# Designing a nanobody against fimbrial protein HifB

The target is fimbrial protein HifB from Haemophilus influenzae.

Target sequence: MLDIPPKPDAAFLAKHGSFMQIAIRSRLKLFYRPAKLSLDPFDAMKKVVFKATPKGVLVDNQTPYYMNYIGLLHQNKPAKNVKMVAPFSQAVFEAKGVRSGDKLKWVLVNDYGADQEGDAIAQ

Starting nanobody, numbered sequentially: QVQLVESGGGLVQPGGSLRLSCAASRSLSSFSRVGWYRQAPGKERESVASHRGSFLKTYADSVKGRFTISRDNAKNTVYLQMNSLKPEDTAVYYCTTRDKSTGPFSWGQGTQVTVSS

This is the structural model for those sequences.
């Protein structure tokens, strides 16, 4: 039972439907956008390298962020052993028949707890 | 703010089927997660099934092989097909969504499913 959203009560929803509480704090951070301060998590996701191997996809996280992958799709088939990849670390997600140049789709849980999807090309 | 309206609950005999629907007031592509969870009397709430992103579907172990989540993006509607229903599936079923950003979970009002002879 990994991720069960709590049911907020009706009074909480009525007063906080404008994202004034916990979620709004995370959104306000997105409004800063100082381009030179650091590698932001969204840009870091694009720097992760996905390499074709005989066992599947080697996911090489050359960033200082944890990449909490929960899914990887190759030719409409989900990979196995998908897991979080620590900073400056790698893991193999099991998939059959992956070749260099193949398109991949991934889903991860970002630092705000939201599911985020992206694309990659197997190298 | 999103509104979620569940429908399709009811009374059904063991072994029967029901299809739940959840109509959303916004495009389903605006959510990072759309799913179903349930709460039986005296039990804690549990996740049943979710769409996570565009391709990933997750299911509770207790419903794998019997329940199927799907969606119709043109109608902004998420479905839960429930087959081979058992008395232990009796619960209030809630549709939930989460915004692609850091938004809170949004909840429907729930629809009762009762599996009984």

Every structure and binding outcome here is computed, not measured.

## The CDR3 and CDR2 loops

Problem 1. The starting design is the reference, replaced only when a step improves on it. In the binder, T102 rests against target Y112, S101 grazes target A114, and T96 has no stable contact. What does T96F/S101Y/T102W do?

Solution. Computed binding is essentially unchanged, so the reference stays. In a shifted pose, W102 touches target Y112 and F42, while F96 and Y101 find no lasting partner. The added aromatic bulk brings no net gain.

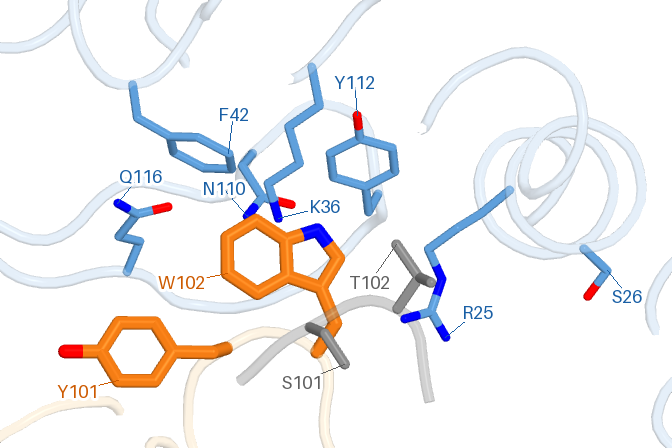
Binder swaps T102W/S101Y near target F42 and Y112, with old side chains gray, new ones orange and target residues blue. The close-ups each come from a single predicted structure, whose polar contacts are dashed; the discussion ignores those that don't recur across predictions.

Problem 2. Binder F55 lies across target G71, L72, L73, K105, W106, V107 and E117. Binder G53 brushes target V107 and E117, and binder S101 grazes target A114. How does G53L/F55S/S101W rank?

Solution. It ranks far worse, with no reliable pose. Serine probably cannot cover the largely hydrophobic strand surface under the ring, though either bulky swap may also contribute.

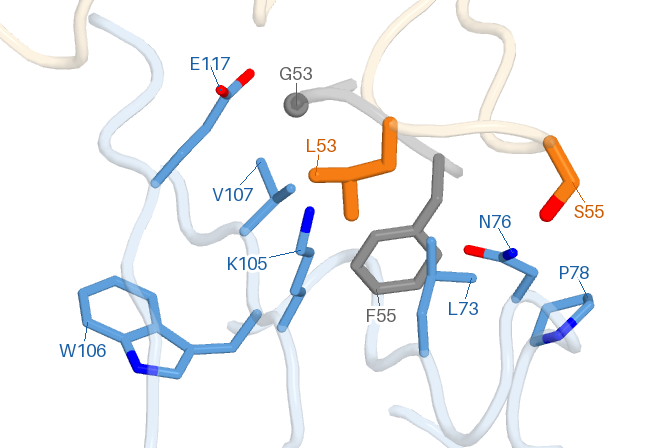
F55S/G53L near target L73, K105, W106, V107 and E117.

Problem 3. Binder G53 sits at the edge of target V107 and E117, while binder P104 and F105 make no steady contact. What follows from G53A/P104A/F105Y?

Solution. Computed binding goes down sharply, and the placement becomes uncertain. Contacts explain little here, but glycine and proline may be setting the loop shapes.

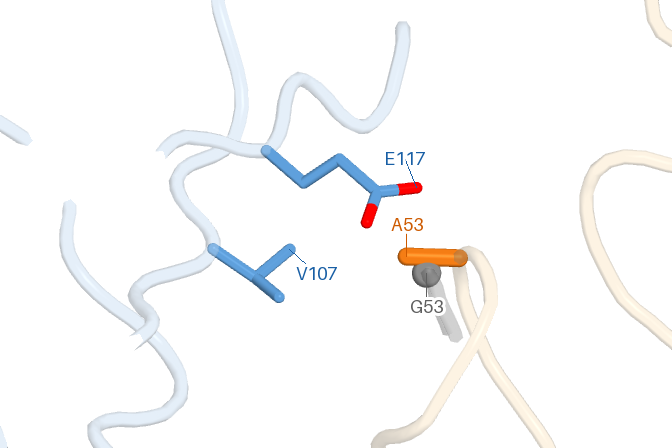
G53A beside target V107 and E117.

Problem 4. Binder R52 leans on target I70 and forms a salt bridge with target D115, which binder S32 also touches. Binder G53 skims target V107 and E117. How does S32D/R52L/G53S fare?

Solution. The calculation strongly disfavors it and finds no dependable complex. Removing a positive charge and adding a negative one beside target D115 is a plausible cause.

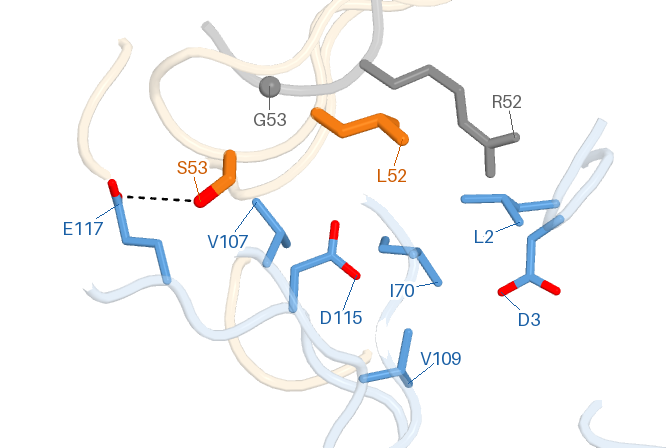
R52L/G53S near target I70, V107, D115 and E117.

Problem 5. Binder T58 and G103 have no stable partners, and binder G53 only brushes target V107 and E117. What does G53A/T58E/G103N change?

Solution. It is predicted to bind worse. Binder A53 now presses on target V107 and E117, while E58 and N103 stay unengaged. The pose shifts: binder Y37 gains target I4, but binder F55 loses target G71, L72 and E117. The new methyl may displace the ring, although no step tests it alone.

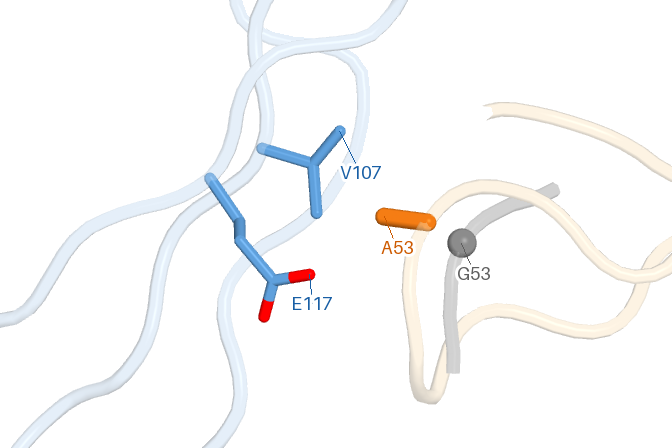
G53A with target V107 and E117.

Problem 6. Binder R52 contacts target I70 and D115, binder T102 meets target Y112, and binder P104 has no steady partner. Is R52N/T102L/P104V favored?

Solution. It is heavily disfavored by the calculation, with no convincing pose. Short, neutral asparagine cannot form the salt bridge, and losing proline may unsettle CDR3.

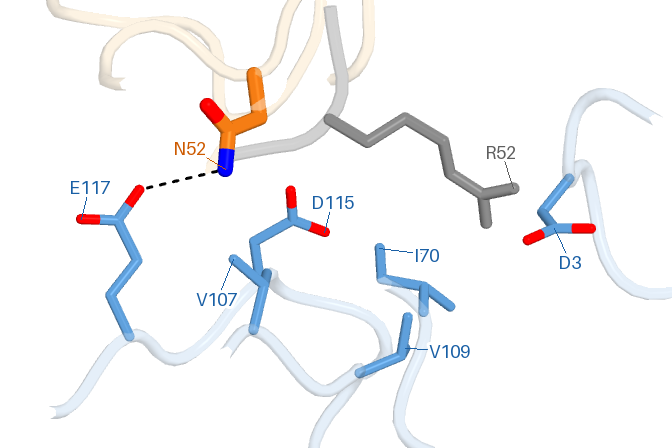
R52N near target I70, D115 and E117.

## Along the target's strands

Problem 7. Binder S54 hydrogen-bonds to target E117, binder F55 covers the patch around target L73 and V107, and binder R98 bonds to the backbone of target G113. What does S54D/F55D/R98M do?

Solution. It is predicted to diminish binding greatly, leaving the pose unresolved. Two carboxylates near target E117 probably repel it, and aspartate suits a hydrophobic patch poorly.

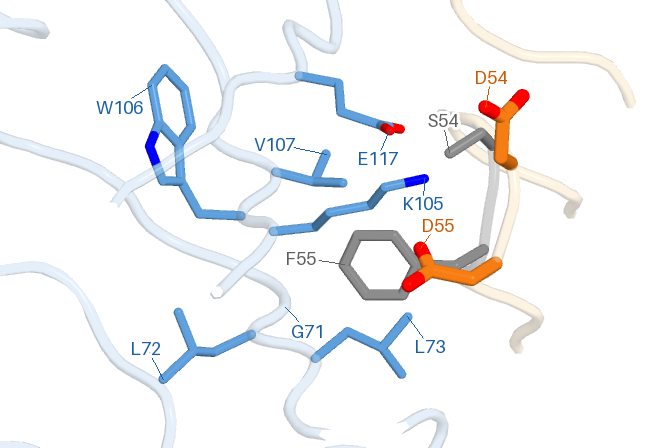
F55D/S54D near target L73, K105, V107 and E117.

Problem 8. Binder S32 touches target D115, binder S54 bonds to target E117, and binder P104 makes no lasting contact. Where does S32Y/S54F/P104E rank?

Solution. It ranks much worse and has no trustworthy placement. Phenylalanine lacks serine's hydrogen-bonding hydroxyl, and two rings may crowd sites that held small residues. The lost proline is another suspect.

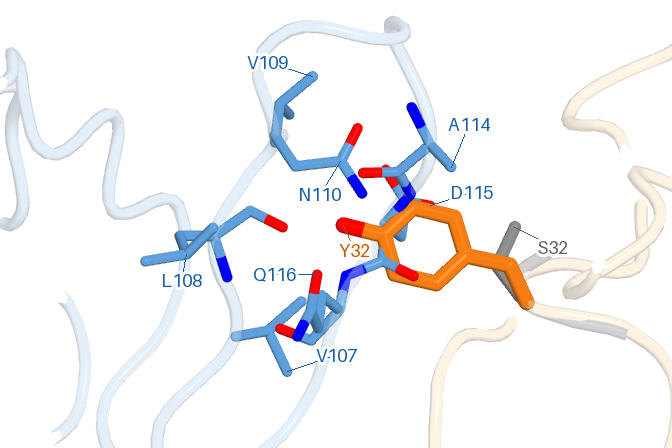
S32Y near target A114, D115 and Q116.

Problem 9. Binder F55 spans the strand patch, binder T102 rests on target Y112, and binder F105 has no stable partner. How does F55W/T102Y/F105Y compare?

Solution. It is predicted to bind better and becomes the reference. Binder W55 covers the same patch except target E117, binder Y102 keeps target Y112, and Y105 stays unengaged. As the pose shifts, binder L56 gains target G71 and V107, while binder R33 loses its salt bridge to target D3. The broader ring may seat CDR2 more snugly, but the three swaps share the credit.

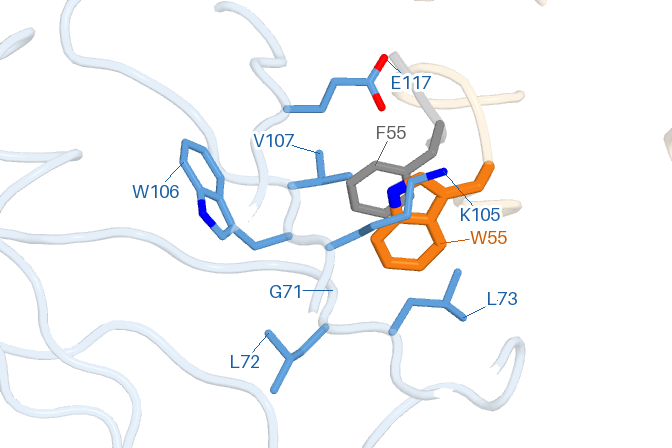
F55W against target G71, L72, L73, K105, W106 and V107.

Problem 10. Binder L56 now lies on target I70, G71 and V107. Binder S54 bonds to target E117, and binder R98 grazes target G113 and A114. What comes of S54R/L56W/R98Y?

Solution. Computed binding goes down steeply, with no settled pose. Although arginine could pair with glutamate, it and tryptophan may be too large for this part of CDR2.

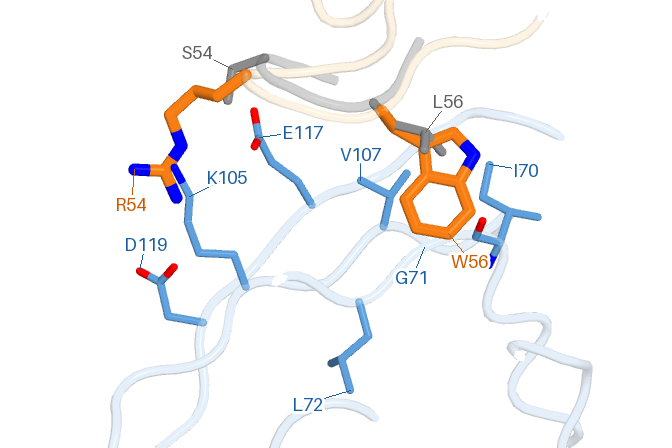
L56W/S54R near target I70, G71, V107 and E117.

Problem 11. Binder R52 pairs with target D115 beside target I70, binder W55 covers the strand patch, and binder R98 skims target G113 and A114. How does R52F/W55V/R98K fare?

Solution. It is predicted to bind far worse, and no reliable complex emerges. All three keep some of the old chemistry, but the lost salt bridge and valine's smaller surface probably outweigh that.

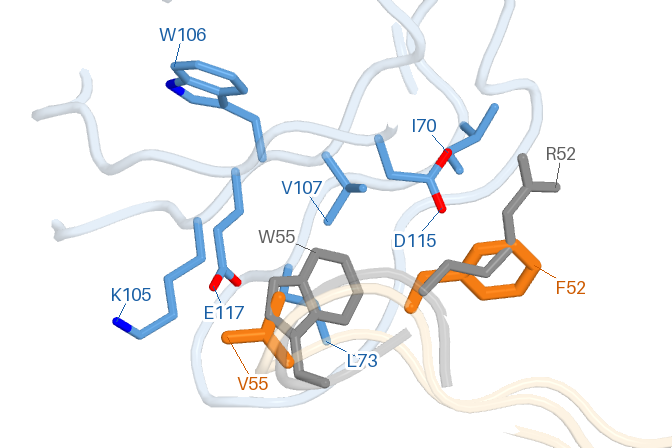
W55V/R52F near target I70, L73, V107 and D115.

## Around target G113, D115 and E117

Problem 12. Binder S32 now only brushes target D115, binder S54 bonds to target E117, and binder G103 has no steady contact. What does S32M/S54D/G103Y do?

Solution. The calculation strongly disfavors it, and the placement is uncertain. As in step 7, aspartate facing target E117 is a likely liability, this time with an aromatic still at binder position 55.

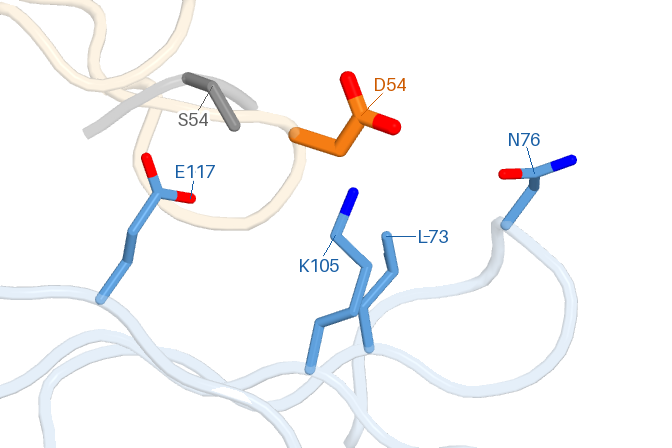
S54D near target K105 and E117.

Problem 13. Binder S32 grazes target D115, while binder K100 and G103 lack stable partners. How does S32T/K100T/G103A rank?

Solution. It ranks better and becomes the reference. Binder T100 settles against target G113 and A114, while T32 and A103 make no steady contact. In the shifted pose, binder R33 packs against target D115 and bonds to the backbone of target G113, and binder W55 bonds to target E117. Compact threonine may let CDR3 approach more closely, though no swap is isolated.

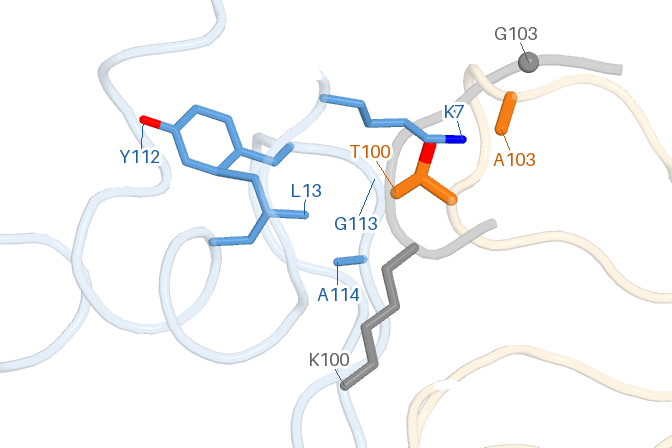
K100T/G103A near target Y112, G113 and A114.

Problem 14. Binder R33 holds target D115 by a salt bridge and target G113 by a hydrogen bond. Binder W55 covers the strand patch and bonds to target E117, and binder F31 brushes target D115. What follows from F31Y/R33N/W55I?

Solution. It is predicted to diminish binding sharply, with no dependable pose. Asparagine lacks the charge, and isoleucine lacks both the broad ring and its NH donor, so two anchors probably weaken together.

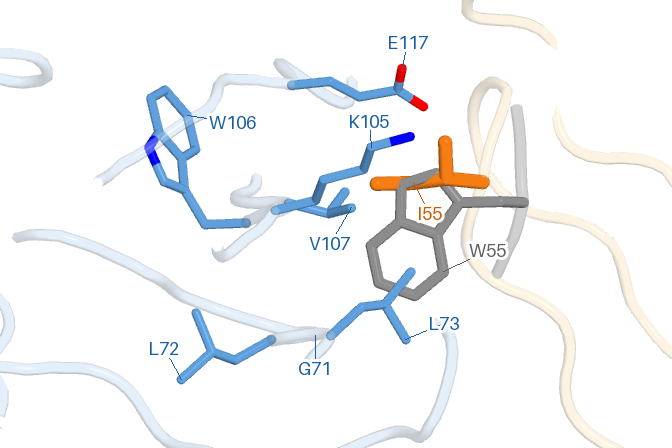
W55I near target L73, W106, V107 and E117.

Problem 15. Binder F31 skims target D115, binder R33 engages target G113 and D115, and binder Y102 lies on target Y112 and G113. Is F31G/R33L/Y102N favored?

Solution. It is strongly disfavored by the calculation. The pose shifts and binder G31 gains a backbone hydrogen bond with target D115, but L33 and N102 have no stable contacts. That bond apparently cannot repay the lost salt bridge and ring packing.

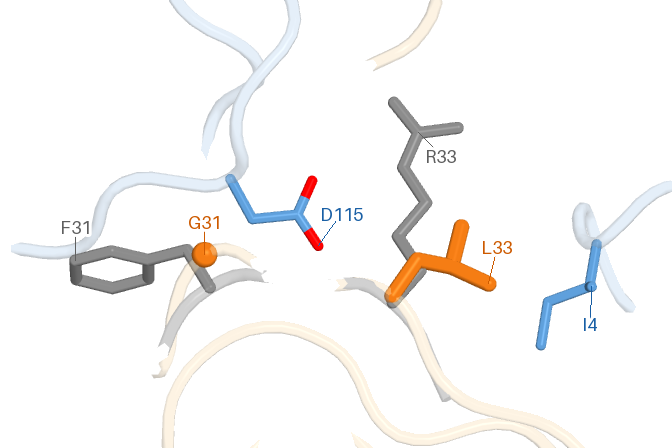
R33L/F31G near target I4 and D115.

Problem 16. Binder R52 contacts target I70 and D115, and binder W55 spans the strand patch. Binder S101 now hydrogen-bonds to the backbone of target G113 through both backbone and side chain. What does R52K/W55I/S101G do?

Solution. Computed binding goes down a long way, and the pose is unresolved. Lysine keeps the charge but not arginine's hydrogen-bond geometry, glycine drops a hydroxyl, and isoleucine again removes the ring. Any of these could be responsible.

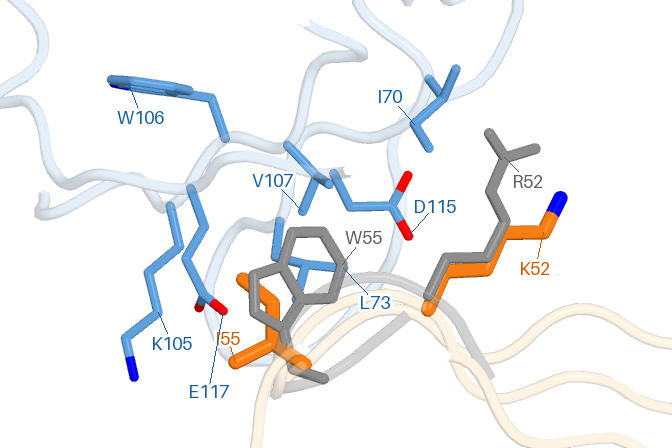
W55I/R52K near target I70, V107, D115 and E117.

## What the target wants

The best design comes from step 13 and carries S32T/F55W/K100T/Y102/G103A/F105Y, where Y102 comes from the swap T102Y. It is predicted to bind far better than the start, with a confidently modelled interface.

Final sequence: QVQLVESGGGLVQPGGSLRLSCAASRSLSSFTRVGWYRQAPGKERESVASHRGSWLKTYADSVKGRFTISRDNAKNTVYLQMNSLKPEDTAVYYCTTRDTSYAPYSWGQGTQVTVSS

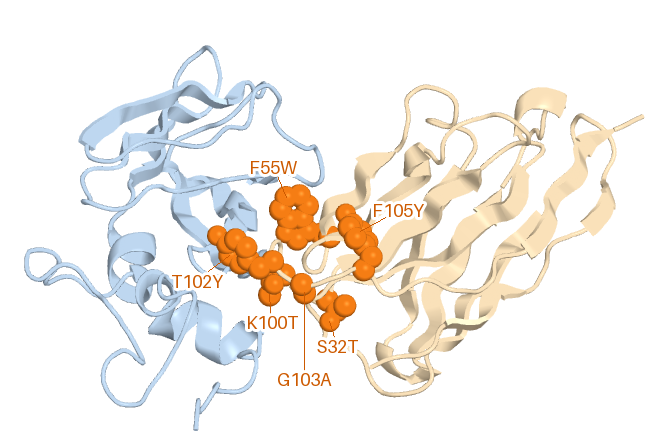
The final complex, with the target pale blue, the binder pale orange and the side chains changed from the start as orange spheres.

Every step changes three residues, so preferences at single positions are inferences. The predictions favor a broad aromatic at binder position 55, tryptophan in the best design, over target G71–L73 and K105–V107, with binder L56 beside it on target I70, G71 and V107. They favor arginines at binder 33 and 52 for target D115, and serine at binder 54 for target E117. In CDR3, they favor small hydroxyl-bearing T100 and S101 along target G113 and A114, and Y102 against target Y112.

The predictions argue against smaller, nonaromatic residues at binder 55, replacing either arginine, acids facing target D115 or E117, and added bulk at binder 54 or 56. Binder G53 and P104 also seem best left alone, since every variant that changes either ranks worse.